# A nanobody against a Pseudomonas DUF1090 domain-containing protein

The target, a DUF1090 domain-containing protein from Pseudomonas: MRVFAACLPSVLLIQPMTASAAEARSTVPDDVSSYVIKRNNCDSLRGDIPEQDPADPDNIHRLASEANKYCKGTDQQLKQLKEKYAENESVLKRLSGYEEHIEADMSQ

The starting nanobody, numbered sequentially along its chain: EVQLVESGGGVVQPGGSLRLSCVASRITVSDNVMAWYRQTPGNQRDWLATILIDGNTIYADSVKGRFTVSRDNAKNTVYLQMNSLRPEDTALYYCRDKTKSYWGQGTLVTVSS

The two are predicted to dock like this:
């Protein structure tokens, strides 16, 4: 008589997650999505100003004017969104990368 | 991993036109701020034009009215239409993803009389 060792089936469920991950990342609320667009434009424009030649003030002034359009109101908007979504960890994580209080340097 | 590949550079006479292309991979051009720069030997890269995420455009004074930045989201491509070219526009032209700060390898434009 042979004693058989119990063969435990180890089932490793491998699910291909190839197509849906990008769409899943777009599930933030519309007001958060609109802020992200506005703030990313703001950050890009205000980041361009120190890259300009100081001897070319027209480019600096044009970039500053455009940056002000996108950056205006974003300090309060960020605060309000963090309060509105205070119990939504996914939204708070998405917003956590934005520097607070950036407008003090823009309107001068 | 992100690649920006510029093309469409070449030799053109003064007053001529060229259209540059920047094909992106691993980013989506409509989700990022995209810009064009140029560089001459011994100088830093000069900003030329920006297309924002919402599609609004901004131009340096030196090219405003002559150059137009645009994009084709289906082809994931950014364009620079260059008209009324001058010898001082001779440079290596770069596409840049401003949101994540990636650069292309550049395409050479030569405007010679």
């Amino acid at each position: 008589m042979r004693v058989f060792a119990a063969c435990l089936p180890s089932v490793l469920l491998i699910q291909p997650m190839t197509a849906s991950a990008a769409e899943a990342r777009s599930t933030v609320p519309d007001d958060v999505s609109s802020y992200v667009i506005k703030r990313n434009n703001c950050d890009s424009l205000r980041g361009d100003i120190p890259e300009q030649d100081p001897a070319d003030p027209d480019n600096i002034h044009r970039l500053a004017s455009e940056a002000n359009k996108y950056c205006k109101g974003t300090d309060q908007q960020l605060k309000q969104l963090k309060e509105k979504y205070a119990e939504n960890e996914s939204v708070l994580k998405r917003l956590s990368g934005y520097e607070e209080h950036i407008e003090a340097d823009m309107s001068q | 991993e992100v690649q920006l590949v510029e093309s469409g550079g070449g030799v053109v006479q003064p007053g001529g036109s060229l259209r540059l292309s920047c094909v992106a991979s691993r980013i989506t051009v409509s989700d990022n701020v995209m810009a064009w720069y140029r560089q001459t030997p011994g100088n830093q890269r000069d900003w030329l034009a920006t297309i924002l995420i919402d599609g609004n455009t901004i131009y340096a004074d030196s090219v405003k009215g002559r150059f137009t930045v645009s994009r084709d989201n289906a082809k994931n491509t950014v364009y620079l239409q260059m008209n009324s070219l001058r010898p001082e526009d001779t440079a290596l032209y770069y596409c840049r993803d401003k949101t994540k700060s990636y650069w292309g390898q550049g395409t050479l434009v030569t405007v010679s009389s």

Every structure and every statement about binding here comes from computation rather than experiment.

## CDR2 and the surface around target Tyr70

The first design makes two swaps in the binder's CDR2, leucine 52 to glutamine and tyrosine 59 to arginine. There is reason to expect that they make binding much weaker. In the starting design, Leu52 rests against target Asn41, Leu45 and Tyr70, while the backbone of Tyr59 hydrogen-bonds to target Arg62. The variant cannot be placed reliably on the target. Glutamine may suit that partly hydrophobic patch poorly, and the new arginine may repel Arg62, but their effects cannot be separated. The starting design remains the current lead.

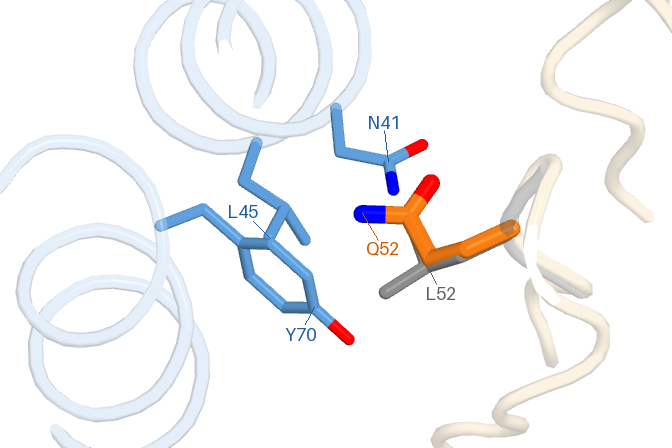
Leucine 52 to glutamine, laid onto the earlier pose, with the old side chain gray, the new one orange, and target Asn41, Leu45 and Tyr70 blue. Each close-up shows one of several predicted models, with close polar atoms joined by dashes; a bond that most other predictions lack is treated as absent in the text.

Next, CDR2 asparagine 56 changes to tyrosine. This variant's affinity is estimated to be far lower than the current lead's. Asn56 hydrogen-bonds to target Tyr70, whereas the tyrosine lies against target Glu66 and bonds there instead. Binder Trp47 also loses contact with target Asn59. The larger ring may unsettle the fit, and the swap is dropped.

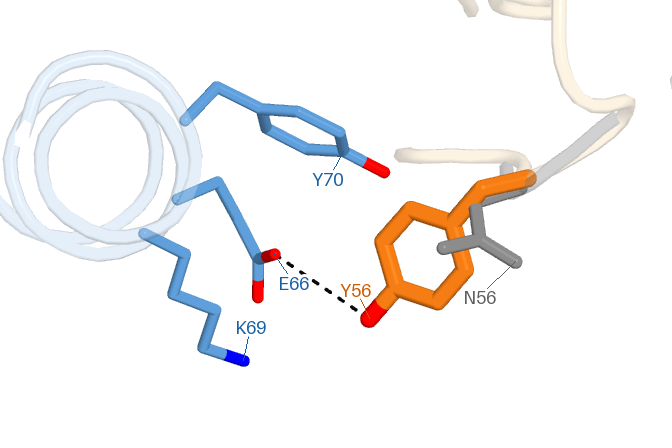
Asparagine 56 to tyrosine, with target Glu66, Lys69 and Tyr70.

If the binder is given asparagine in place of aspartate 54, also in CDR2, it is predicted to bind much worse. Asp54 leans on target Tyr70 and hydrogen-bonds to it, and the variant has no dependable pose. Asparagine keeps the shape but removes the charge, so the carboxylate may matter, though the contacts alone do not explain so large a loss. Asp54 stays.

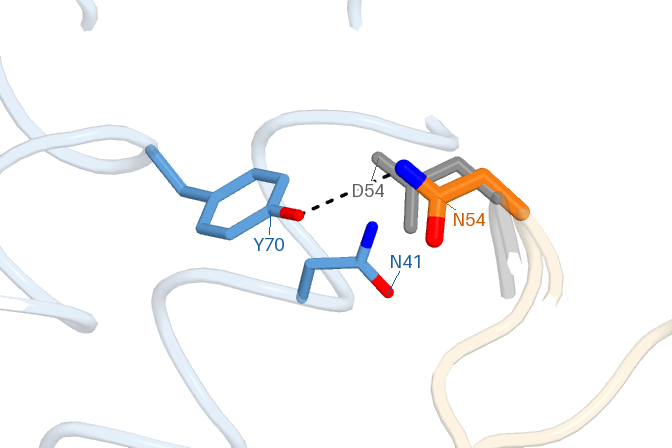
Aspartate 54 to asparagine, with target Asn41 and Tyr70.

## CDR3 and target Asp48 and Glu51

Changing CDR3 arginine 96 to proline is expected to make binding stronger. Arg96 forms a salt bridge with target Glu51, while proline makes no lasting contact, and the whole pose shifts. On the binder, Val33 gains contact with target Asn41, Gln44 with target Asp53, and Tyr37 trades its hydrogen bond to Glu51 for packing against it. Binder Asp54 lets go of Tyr70. The benefit probably comes from this reseating, a reminder that one swap can act across an entire interface. The Pro96 design becomes the current lead.

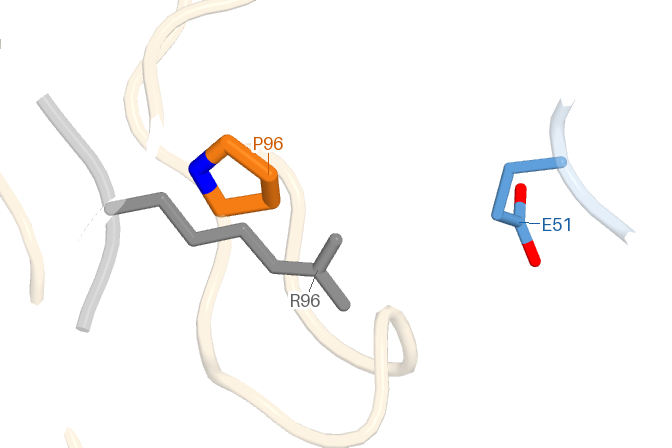
Arginine 96 to proline, with target Glu51.

The next design changes CDR3 lysine 100 to glycine, and its estimated affinity is far below the current lead's. In the shifted pose, Lys100 makes a salt bridge with target Asp48 and lies along Glu51. Glycine does neither, and binder Tyr37 and Gln44 lose their packing too. Binder Lys98 picks up a salt bridge to Asp48, but apparently cannot compensate. Lys100 is kept.

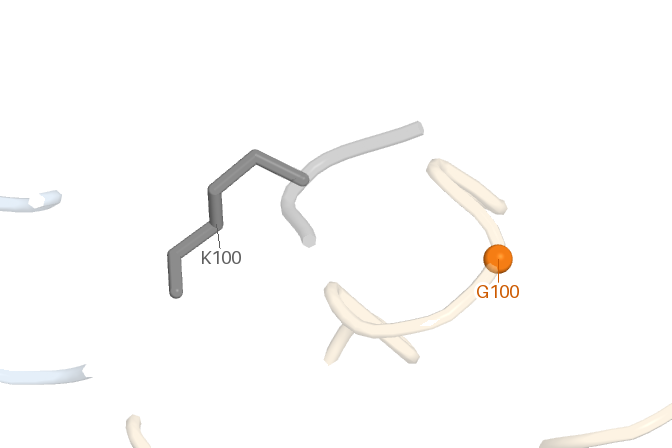
Lysine 100 to glycine, with the old binder laid onto the new pose and no target residue near enough to draw.

With lysine 100 changed to glutamine instead, the binder is expected to bind much worse. Glutamine hydrogen-bonds to target Asp48, but the salt bridge and the contact with Glu51 disappear, and binder Tyr37 and Gln44 again lose their packing. A neutral polar group seems a poor substitute for positive charge beside these acidic residues. The current lead is unchanged.

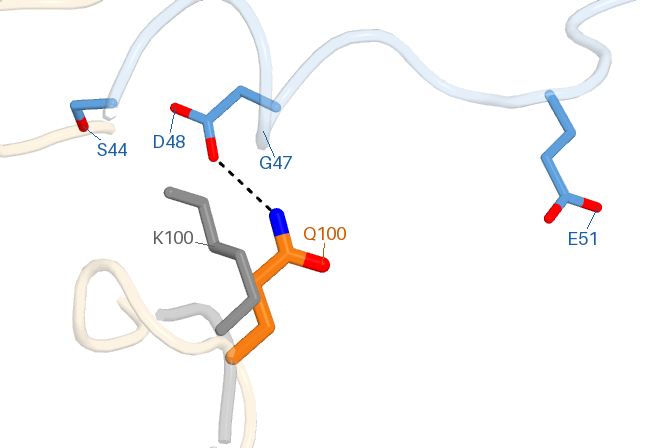
Lysine 100 to glutamine, with target Ser44, Gly47, Asp48 and Glu51.

## Binder position 58 and target Arg62 and Glu66

There is reason to expect that swapping CDR2 isoleucine 58 to valine strengthens binding. Ile58 touches target Leu45, Arg62 and Glu66. Valine, one carbon smaller, keeps Arg62 and Glu66 and gives up Leu45. The slimmer side chain may fit more comfortably, although the contacts show no clear source for the gain. This design, carrying Pro96 and Val58, is now the current lead.

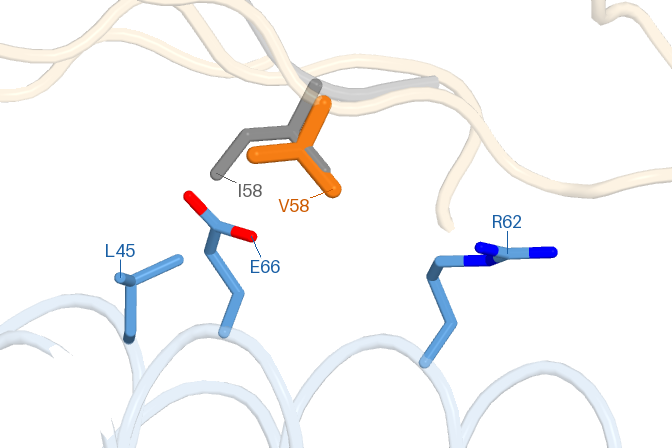
Isoleucine 58 to valine, with target Leu45, Arg62 and Glu66.

## Binder position 100 and the acidic patch

The lysine 100 to arginine variant has an estimated affinity close to the current lead's. Arginine preserves the salt bridge with target Asp48 and the contact with Glu51, and also rests on Gly47 and Asp48. Read alongside glycine and glutamine, this suggests that a long, positively charged side chain is what counts here in this pose. The extra contact brings no evident benefit, so lysine stays.

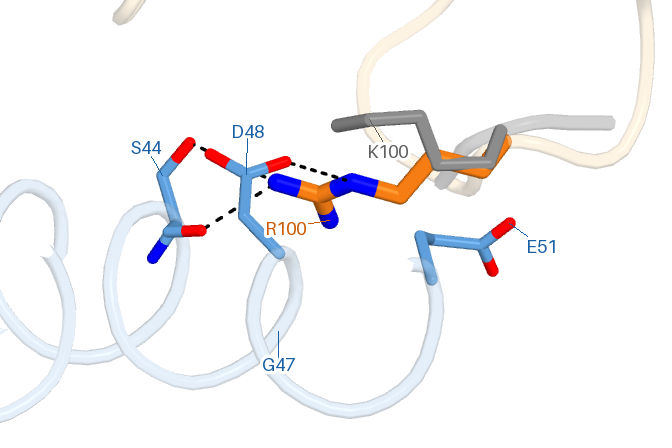
Lysine 100 to arginine, with target Ser44, Gly47, Asp48 and Glu51.

## CDR1, CDR2 and the helix around target Asn41

If CDR1 valine 33 becomes glycine, the binder is predicted to bind worse. Val33 sits against target Asn41 and Ser44, whereas glycine offers only a backbone hydrogen bond to Ser44. Binder Tyr37 and Lys100 gain packing on target Asp48, and binder Thr50 on target Leu45, but this seems not to repay the space left by valine. The swap is dropped.

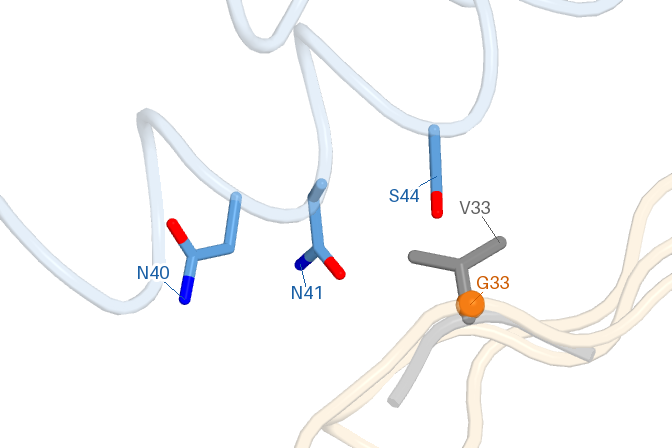
Valine 33 to glycine, with target Asn40, Asn41 and Ser44.

Swapping CDR2 isoleucine 53 to arginine is expected to weaken binding greatly. Ile53 makes a hydrophobic contact with target Ile37, and its backbone hydrogen-bonds to target Asn41. With arginine, no convincing pose emerges. A long, charged side chain is plausibly a poor partner for Ile37, and isoleucine is retained.

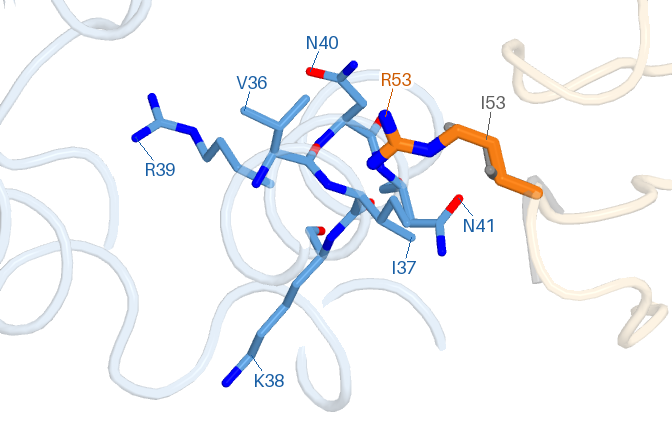
Isoleucine 53 to arginine, laid onto the earlier pose, with target Val36, Ile37, Lys38, Arg39, Asn40 and Asn41.

For CDR1 alanine 35 to methionine, the estimated affinity is far lower than the current lead's. Ala35 only grazes target Asp48, and methionine only grazes Ser44 and Asp48. Binder Asp46 loses a hydrogen bond to target Asn59. The added bulk may disturb how the binder sits, but these faint contacts explain little. Ala35 stays.

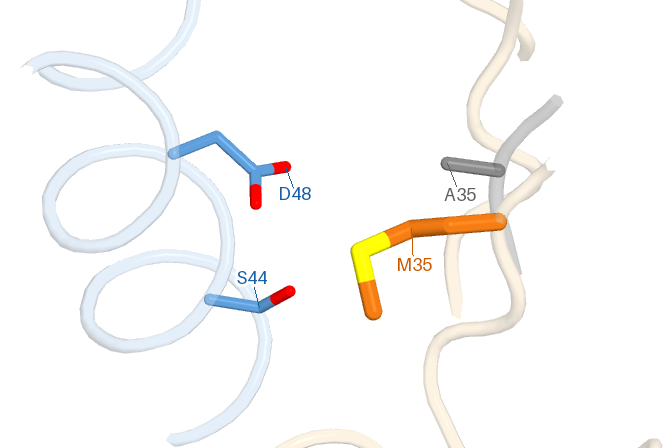
Alanine 35 to methionine, with target Ser44 and Asp48.

Given valine 33 to tyrosine, the binder is predicted to bind much worse. Where valine fits against target Asn41 and Ser44, tyrosine leaves the complex without a reliable pose. Together with the glycine design, this suggests a site of limited size that valine fills and an aromatic ring overcrowds. The current lead stands.

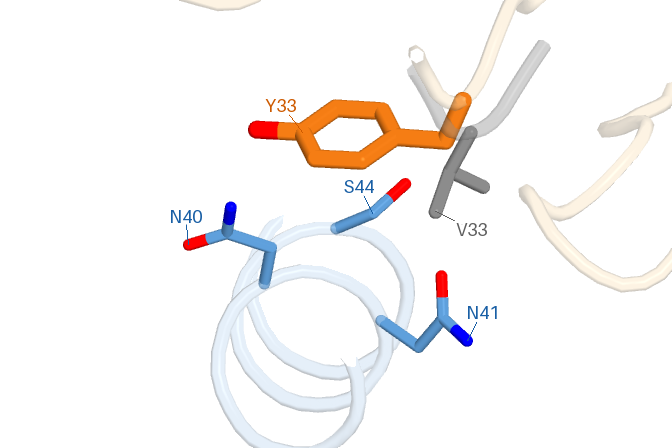
Valine 33 to tyrosine, with target Asn40, Asn41 and Ser44.

The next design pairs isoleucine 53 to asparagine with tyrosine 59 to glutamine, and there is reason to expect weaker binding. Binder Asn53 keeps the backbone bond to target Asn41 and adds a hydrogen bond to Asn40, but gives up Ile37. Binder Gln59 bonds through its backbone to target Arg62, which Tyr59 only brushes in the current lead. Meanwhile, binder Asn56 loses its bond to Tyr70, and Val58 its contact with Arg62. Losing Ile37 may be costly, as the arginine design also suggests, but either swap could be responsible. Neither is kept.

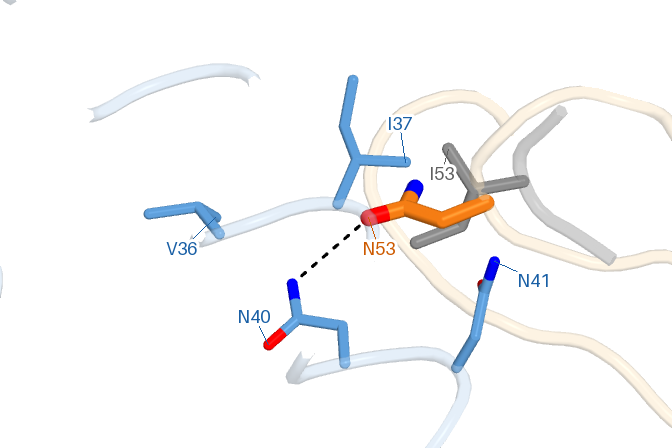
Isoleucine 53 to asparagine, with target Val36, Ile37, Asn40 and Asn41.

## The loops facing target Ser44 and Asp48

Two CDR3 swaps come together here, proline 96 back to arginine and lysine 98 to serine. This variant's affinity is estimated to be higher than the current lead's. Unlike proline, Arg96 engages the target, forming a salt bridge with Asp48 and lying against Glu51, while binder Lys100 gives up its own bridge to Asp48. Lys98 hardly reaches target Ser44, but Ser98 nestles against it and hydrogen-bonds to Asp48.

The binder's framework also gains hydrogen bonds: Tyr37 to the backbone of target Asp48, Asp46 to target Gln52 in place of Asn59, and Arg45 to target Asp53, backbone to backbone. Perhaps the small serine lets arginine take up a better position than it had at the start, though neither swap is tested alone in this setting. Both carry forward with Val58 as the current lead.

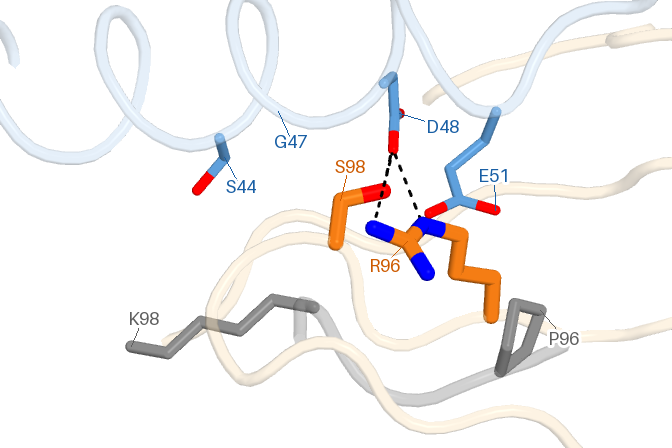
Proline 96 to arginine and lysine 98 to serine, with target Ser44, Gly47, Asp48 and Glu51.

If the binder is given aspartate 54 to asparagine and arginine 96 to glutamine, it is expected to bind much worse. Position 54 only skims the target with either residue. Gln96 scarcely meets target Asp48, losing arginine's salt bridge and its contact with Glu51, and the new backbone bonds involving binder Tyr37 and Arg45 vanish. The lost positive charge is a plausible cause, but Asn54 alone is predicted to harm the starting design and may contribute here. Both swaps are dropped.

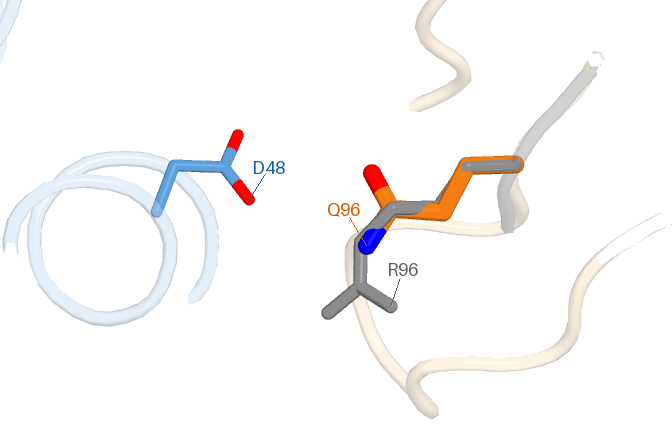
Arginine 96 to glutamine, with the old binder laid onto the new pose, beside target Asp48.

Changing valine 33 to serine together with serine 98 to tyrosine is expected to make binding much weaker. Binder Ser33 replaces valine's packing on target Asn41 and Ser44 with a hydrogen bond to Asn41. Binder Tyr98 still touches Ser44 but does not bond to Asp48. Binder Arg96 moves its salt bridge from Asp48 to Glu51, Tyr37 loses its bond to the Asp48 backbone, and Thr99 its bond to Ser44. The network around Asp48 seems to unravel, though the blame cannot be assigned to one swap. The current lead stands.

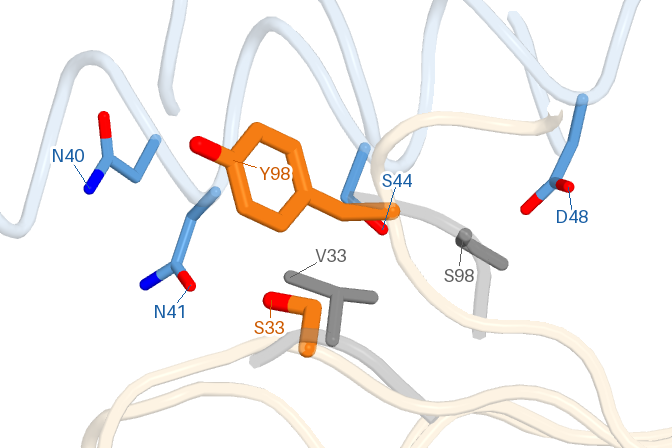
Valine 33 to serine and serine 98 to tyrosine, with target Asn40, Asn41, Ser44 and Asp48.

## The whole interface

The best design overall differs from the start by isoleucine 58 to valine and lysine 98 to serine, with arginine restored at position 96. Its modelled interface is confident, and it is predicted to bind far better than the starting nanobody.

Its sequence is: EVQLVESGGGVVQPGGSLRLSCVASRITVSDNVMAWYRQTPGNQRDWLATILIDGNTVYADSVKGRFTVSRDNAKNTVYLQMNSLRPEDTALYYCRDSTKSYWGQGTLVTVSS

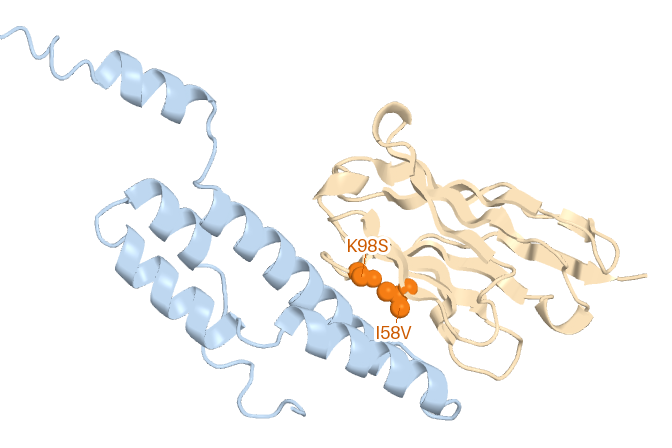
The final complex, with the target pale blue, the binder pale orange, and side chains that differ from the start as orange spheres.

The predictions favor a binder that meets target Asp48 and Glu51 with a long, positively charged side chain. Arg96 does this in the best design, supported by small, polar Ser98 and by Tyr37. With proline at 96, lysine or arginine at 100 serves instead. Neutral replacements for whichever residue holds that role are disfavored.

Along the target's helices, the predictions favor modest hydrophobic side chains on the binder: Val33 against Asn41 and Ser44, Ile53 against Ile37, Leu52 against Leu45 and Tyr70, and Val58 against Arg62 and Glu66. They also favor keeping binder Asn56, which bonds to target Tyr70, and Asp54, despite its faint final contact. The framework completes the modelled interface, with Gln44, Arg45 and Asp46 along target Gln52 and Asp53, Trp47 against Asn59, Arg62 and Leu63, and Asp61 paired with Arg62.

The changes to avoid are added bulk at binder positions 33, 35 and 56, glycine at 33, and arginine at 53. Polar residues at 33, 52 and 53, tyrosine at 98 and replacements for Tyr59 also look unfavorable, though they appear only in paired swaps. Throughout, a new hydrogen bond seldom offsets lost packing or a lost salt bridge in these predictions.